Reading a nanobody interface on FlaR, one substitution at a time

The target is the DNA topology modulation protein FlaR from Bacteria, in a sequence that may cover only one domain of it. The binder is a nanobody, a single antibody domain that usually recognizes its target through three loops, CDR1, CDR2 and CDR3. The structures and the direction of every change in binding were predicted by computation, and none has been confirmed by measurement. Residues are numbered sequentially along each chain as shown, not by an antibody numbering scheme.

Target sequence: MKIQIIGYSGSGKSTLAKTLANHYNLPLLYLDAVNFYDNWQERTFEEKNAIVEKFLNDNPDGWVIDGNYSNIGKRRFEESDITIFLNYNRFYCYKMAKQRFKENKNKKRESCPCIETFDLGFRWWILYQSRTNKRRKKHIENLNKTKNIKLTFKNRKQLEKYLRKNNILN

Starting nanobody sequence: QVQLVESGGGLVQAGGSLRLSCAASGFTFNNYVTYWYRQAPGKEREWVAAISGLLDVSEYADSVKGRFTISRDNAKNTVYLQMNSLKPEDTAVYYCYVRRSRDYWGQGTQVTVSA

Predicted structure:
């Protein structure tokens, strides 16, 4: 089973991706970790695409991929069986990102090779830059790219109810 | 060896109903998403419906939404497509499909809807 997770920054995509990968015993790829070397340098497009293509080739029976990068490893959209969209409120995402920063201060996260910051640029991204009509339409376009199963969650309660129904959460 | 076998096709008048079955051997449906596709003469194969074995969720093409229902029976390792309110444009060969390390297609079952 091949699961793709998209959504707004601060929605908890990487947490969901890890939960699903552990529950179903599936390989997991974080696209944020593909985007950067360990030293914060961004990989070239060719390097990023090669990493995703190798992951897809190595795991033909199933995977979980977390990330919005629609121009990298486009084959994952063709192969995905399930696309999950975390379409959460911008203020909720801001609150969760702020809480995550406080809880993980000076720590690296599994989903990112770098220590997370919560600077003004990132706050502006969560509240405004990622919330334009153009970017919203891009998320909807990516959700509908593939003839597959699509799940959209508007809030954490909907997601948790669904995960409990499927015995993924207790 | 993975095998998919469709059954339940036939001739039916417009407005009628049919239930297609896809029986699997060599794997269990509960670990995969199972798809129904159809192909009318001279047309490309088109997606009709999908069901997940793990997330208990299904999805439909717009042309069949509200008329067709996909379901599964894990005890029989079988996926069903209940087709109601059939129209002449639903006439096609219907295929069961699963993506694993490679694509697995059934042989197909003919559905013919007369006016």
């Amino acid at each position: 089973m091949k699961i793709q997770i998209i959504g707004y920054s601060g929605s908890g995509k990487s947490t969901l991706a890890k939960t699903l990968a552990n529950h179903y015993n599936l390989p997991l790829l974080y696209l944020d970790a593909v985007n950067f070397y360990d030293n914060w340098q961004e990989r070239t497009f060719e390097e990023k695409n090669a990493i995703v293509e190798k992951f897809l080739n190595d795991n033909p029976d199933g995977w979980v991929i977390d990330g919005n990068y629609s121009n990298i490893g486009k084959r994952r959209f063709e192969e995905s069986d399930i696309t999950i969209f975390l379409n959460y409120n911008r203020f909720y995402c801001y609150k969760m990102a702020k809480q995550r920063f406080k809880e993980n201060k000076n720590k690296k996260r599994e989903s990112c090779p770098c220590i997370e910051t919560f600077d003004l640029g990132f706050r502006w991204w969560i509240l405004y830059q990622s919330r334009t009509n153009k970017r919203r339409k891009k998320h909807i376009e990516n959700l509908n790219k593939t003839k597959n199963i699509k799940l959209t969650f508007k809030n954490r309660k909907q997601l948790e109810k669904y995960l409990r129904k499927n015995n993924i959460l207790n | 060896q993975v095998q998919l076998v469709e059954s339940g096709g036939g001739l039916v008048q417009a407005g009628g109903s049919l239930r297609l079955s896809c029986a699997a051997s060599g794997f269990t449906f509960n670990n995969y998403v199972t798809y129904w596709y159809r192909q009318a003469p001279g047309k490309e194969r088109e997606w009709v419906a999908a069901i997940s074995g793990l997330l208990d969720v299904s999805e439909y093409a717009d042309s069949v939404k509200g008329r067709f229902t996909i379901s599964r029976d894990n005890a029989k390792n079988t996926v069903y497509l209940q087709m109601n309110s059939l129209k002449p444009e639903d006439t096609a060969v219907y295929y069961c499909y699963v993506r694993r390390s490679r694509d697995y297609w059934g042989q197909g079952t003919q559905v013919t809807v007369s006016a």

The site on the target has a greasy center and a polar rim. Strand residues M1, I82, I149 and L151 supply most of the hydrophobic surface, with helix residues Y24 and Y162 beside them. Around these lie charged and polar groups: E79 and K165 in helices, D61, D81 and K147 in loops. In the starting model, the binder's V33, A50, L54, L55 and V57 covered the greasy part. Its Y35 hydrogen-bonded to the target's D81, its R99 formed a salt bridge with the same residue, and its S101 sat against P60. This starting design was the first current lead.

Trial 1 made the substitution R to I at position 99, in CDR3. The modelled interaction got weaker, and the lead stayed as it was. In the lead, R99 paired with the target's D81 through a salt bridge, hydrogen-bonded to the backbone of E79 and lay against that residue as well. No reliable model of the variant's contacts was available. The likely reason for the loss is that isoleucine has neither the charge nor the hydrogen-bonding groups to replace arginine beside two acidic residues.

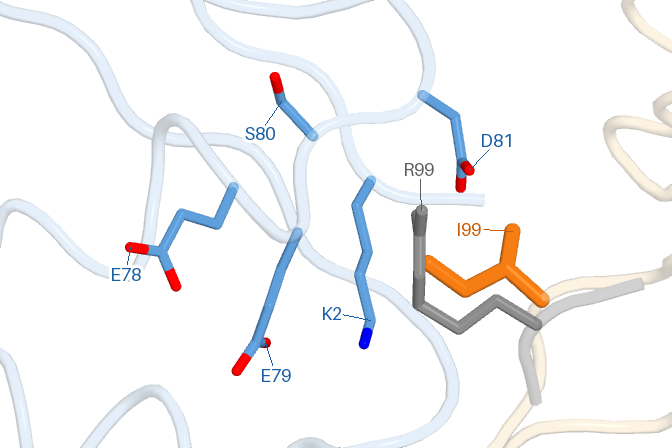
R to I at position 99, laid onto the earlier design's pose, with the old side chain in gray, the new one in orange and target residues K2, E78, E79, S80 and D81 in blue. The close-ups each come from a single predicted structure, whose polar contacts are dashed; a bond that most other predictions lack is treated as absent in the text.

Trial 2 made the substitution D to E at position 103, near the end of CDR3. It was disfavored by the calculation, so D103 was kept. This aspartate had no lasting contact with the target, and the variant's own contacts could not be modelled with confidence. Glutamate carries the same charge on a slightly longer side chain, and nothing in the contacts explains the weaker prediction.

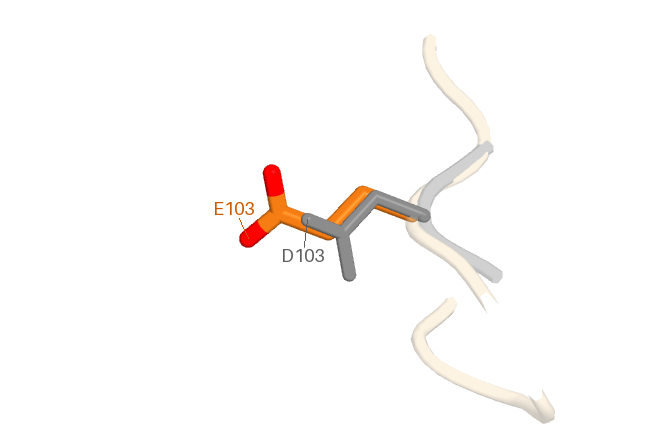
D to E at position 103, with no target residue close enough to be drawn.

Trial 3 made the substitution S to I at position 52, in CDR2. It was predicted to diminish binding, and the lead was unchanged. S52 only grazed the target's M1, I82 and I149. These are hydrophobic neighbors, so an isoleucine might seem welcome, but it is also much larger than serine, and the added bulk may not have fitted. The variant's pose was too uncertain to show this directly.

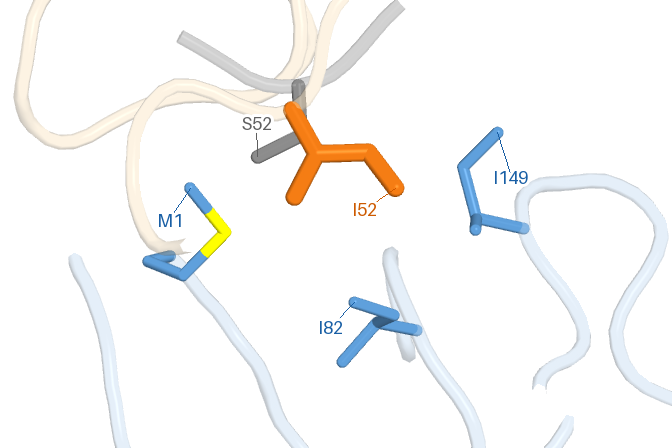
S to I at position 52, with target residues M1, I82 and I149.

Trial 4 made the substitution Y to N at position 35, in CDR1. The calculation disfavored it, and Y35 remained in the lead. The tyrosine hydrogen-bonded to D81 of the target, the same aspartate that R99 engages. Asparagine is polar too, but it is shorter and probably could not keep that bond. No trustworthy contacts were available for the variant.

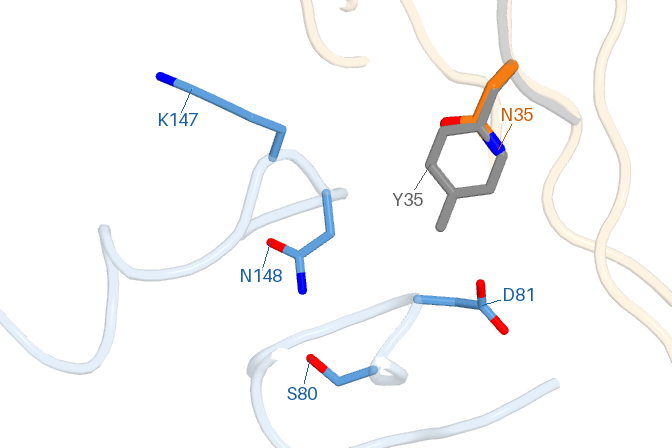
Y to N at position 35, laid onto the earlier design's pose, with target residues S80, D81, K147 and N148.

Trial 5 made the substitution S to I at position 101, in CDR3. The modelled interaction became weaker, and the lead carried on without it. S101 rested against the target's P60, while its backbone hydrogen-bonded to D61. A backbone bond does not depend directly on the side chain, so the likelier problem is the size of isoleucine in a spot that had held a small residue. The variant's contacts were not resolved well enough to confirm it.

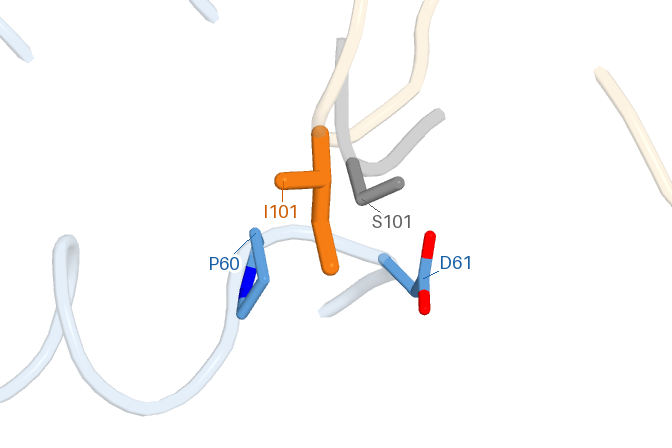
S to I at position 101, laid onto the earlier design's pose, with target residues P60 and D61.

Trial 6 made the substitution L to K at position 55, in CDR2. Binding was predicted to diminish, and L55 stayed. The leucine nestled among Y24, I82 and Y162 of the target, with a backbone hydrogen bond to Y162. Lysine is long enough to reach the same surface, but placing its charge among greasy and aromatic groups is probably costly. How the variant would actually sit remained unclear.

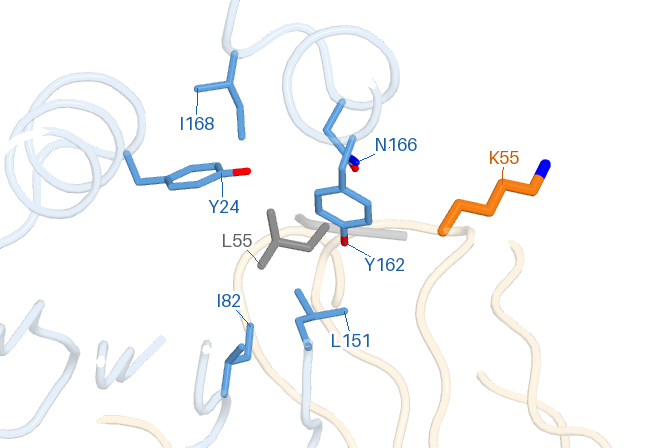
L to K at position 55, laid onto the earlier design's pose, with target residues Y24, I82, L151, Y162, N166 and I168.

Trial 7 made the substitution N to R at position 30, in CDR1. It was strongly favored by the calculation, and R30 was carried forward in a new current lead. Neither the old asparagine nor the new arginine held a steady contact with the target. The modelled changes lay in CDR2 instead: D56 gained a salt bridge with K165 and a backbone hydrogen bond to N166, and L55 moved against N166. In exchange, L54 lost its backbone bond to Y24, and L55 lost its contact with I82 and its backbone bond to Y162. The contacts do not show how position 30 would bring this about.

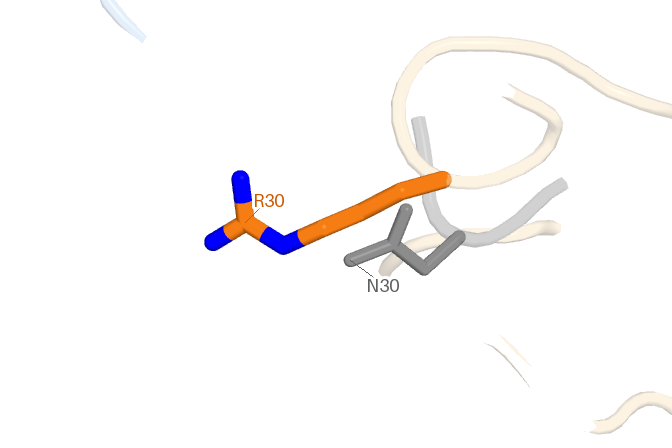
N to R at position 30, with no target residue close enough to be drawn.

Trial 8 made the substitution V to I at position 33, in CDR1. The modelled interaction became much weaker, and V33 was retained. The valine sat against D81, I82 and I149 of the target. Isoleucine is just as greasy and only one carbon larger, so a tight fit is the probable reason, although the variant's pose was too uncertain to test it.

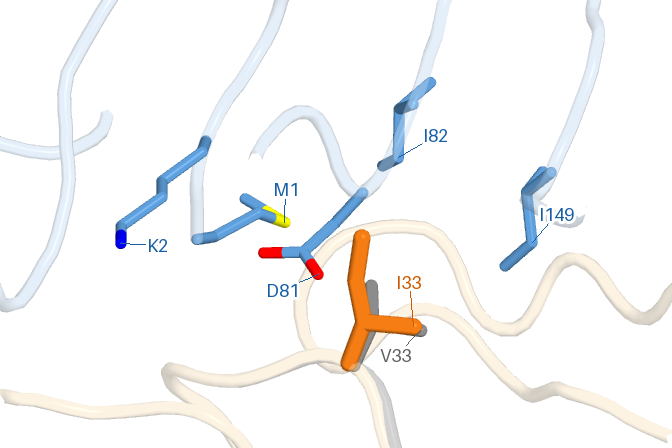
V to I at position 33, laid onto the earlier design's pose, with target residues M1, K2, D81, I82 and I149.

Trial 9 made the substitution S to M at position 58, in CDR2. It was predicted to diminish binding by a wide margin, and the lead was left alone. S58 made only slight contact with the target's I149. Methionine could in principle offer that isoleucine more greasy surface, yet its much longer side chain may have had no room. No dependable contacts were modelled for it.

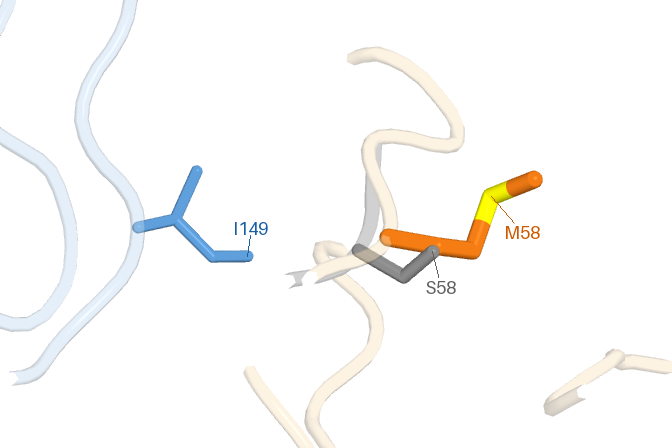
S to M at position 58, with target residue I149.

Trial 10 made the substitution D to I at position 56, in CDR2. It was predicted to boost binding, and the new current lead carried I56 together with R30. The aspartate had formed a salt bridge with the target's K165, and its backbone had hydrogen-bonded to Y162 and N166. The isoleucine kept both backbone bonds, gave up the salt bridge and lay against K165 and N166. A plausible reading is that greasy contact, including with the carbon chain of the lysine, was worth more here than the charge pair.

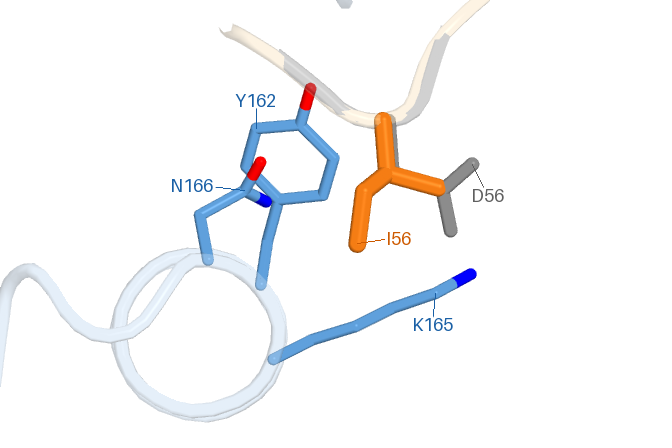
D to I at position 56, with target residues Y162, K165 and N166.

Trial 11 made the substitution V to I at position 57, in CDR2. The calculation strongly disfavored it, and V57 stayed in the lead. Both side chains lay against I149 and L151 of the target, so the direct contacts survived. What disappeared was the contact between the neighboring L55 and Y162. The extra carbon may have shifted the loop slightly.

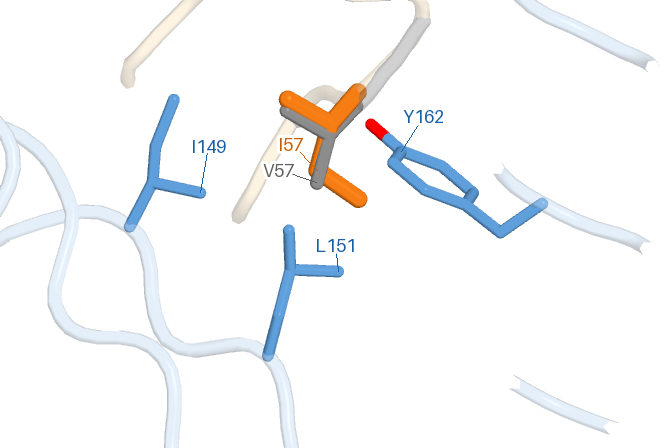
V to I at position 57, with target residues I149, L151 and Y162.

Trial 12 made the substitution Y to H at position 35, the CDR1 position already tried as asparagine. The modelled interaction again got weaker, this time by a large margin, and Y35 was kept. Histidine did make a hydrogen bond, but to N148 of the target rather than D81. V33 picked up M1, while W47 lost its contact with K147. Losing the bond to D81 is the probable cost.

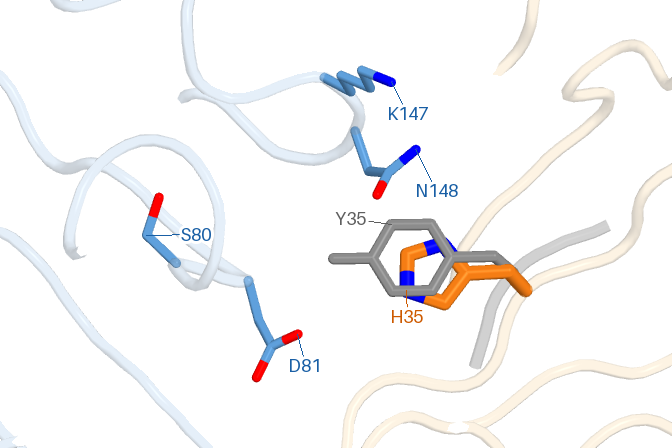
Y to H at position 35, with target residues S80, D81, K147 and N148.

Trial 13 made the substitution I to Y at position 51, in CDR2. It was predicted to diminish binding greatly, and I51 remained. Both residues only skimmed I149 of the target, but the loop around them changed. L54 and L55 regained backbone bonds to Y24 and Y162, and L55 touched I82 again. Meanwhile L55 lost N166, and I56 lost K165 and its backbone bond to Y162. The bulky tyrosine may have displaced the loop from its favored arrangement.

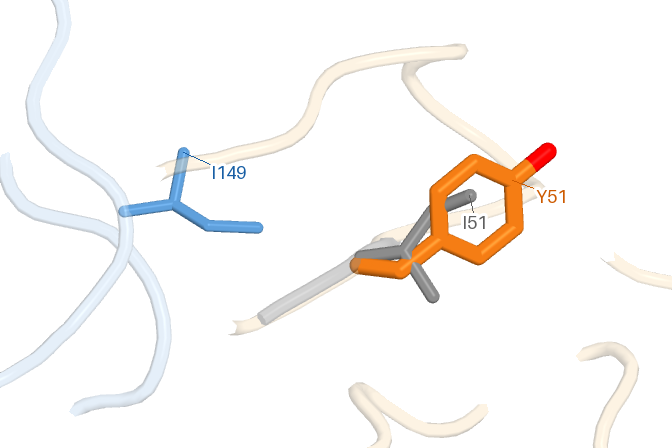
I to Y at position 51, with target residue I149.

Trial 14 made the substitution A to T at position 50, at the start of CDR2. The calculation disfavored it heavily, and A50 was retained. The alanine sat flush against I149 of the target. Threonine is larger and brings a polar hydroxyl group, either of which could spoil a close greasy contact. Its own contacts could not be modelled reliably.

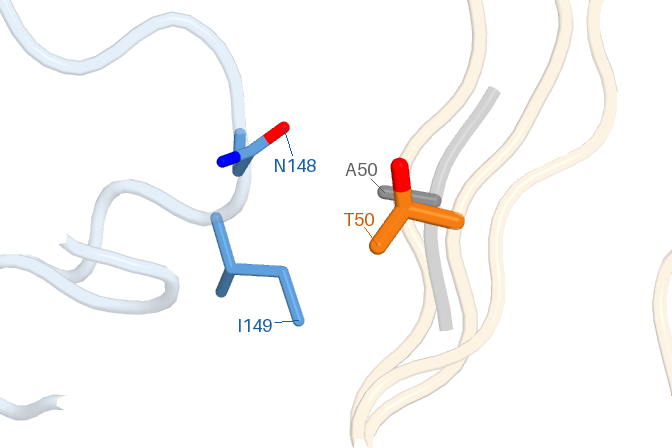
A to T at position 50, with target residues N148 and I149.

Trial 15 made the substitution R to G at position 100, in CDR3. It was favored by the calculation, and G100 joined R30 and I56 in the lead. The arginine had formed a salt bridge with D61 of the target; the glycine only brushed K2, P60 and D61. With the change, the backbone of S101 hydrogen-bonded to D61. That one bond does not obviously repay a lost salt bridge, so the contacts leave the gain only partly explained.

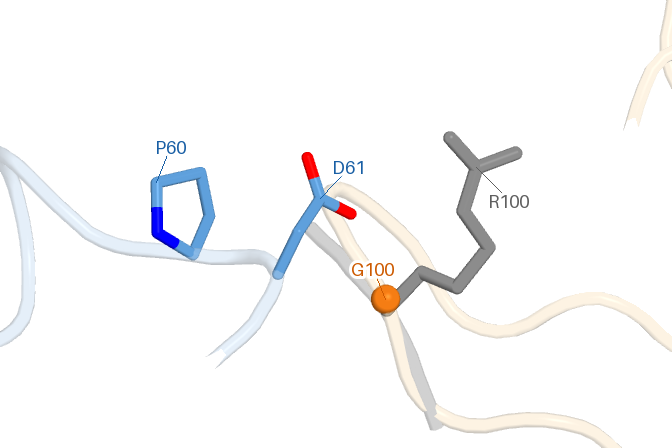
R to G at position 100, with target residues P60 and D61.

The best design overall was therefore the one from trial 15, which differs from the start by N to R at position 30, D to I at position 56 and R to G at position 100. Its binding was predicted to be far stronger than that of the starting design.

Final nanobody sequence: QVQLVESGGGLVQAGGSLRLSCAASGFTFRNYVTYWYRQAPGKEREWVAAISGLLIVSEYADSVKGRFTISRDNAKNTVYLQMNSLKPEDTAVYYCYVRGSRDYWGQGTQVTVSA

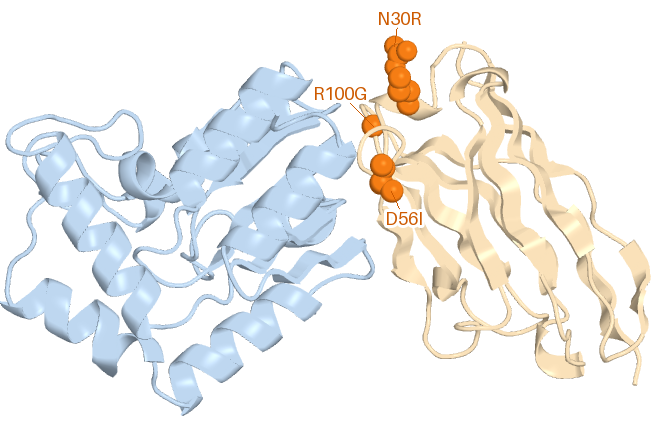
The whole final complex, with the target in pale blue, the binder in pale orange and the side chains that differ from the start as orange spheres.

Taken together, the predictions favor a binder that matches this target's greasy center with compact hydrophobic residues. V33, A50 and V57 meet I82, I149 and L151, and even slightly larger side chains there were disfavored. L55 should stay hydrophobic, since lysine was disfavored. Around this core, I51, S52, S58 and S101 are best left alone, as the one bulkier replacement tried at each was predicted to weaken binding.

At the polar rim, D81 calls for Y35 and R99 together: neither asparagine nor histidine replaced the tyrosine, and isoleucine did not replace the arginine. Charge was not always the better choice, however. Beside K165, isoleucine at position 56 was preferred to aspartate, and near D61, glycine at position 100 was preferred to arginine. Both results were obtained with R30 already in place, and may depend on it. R30 itself was strongly favored without touching the target, and D103 was preferred to glutamate without touching it either, so a position outside the contact surface can still matter for reasons the contacts do not reveal.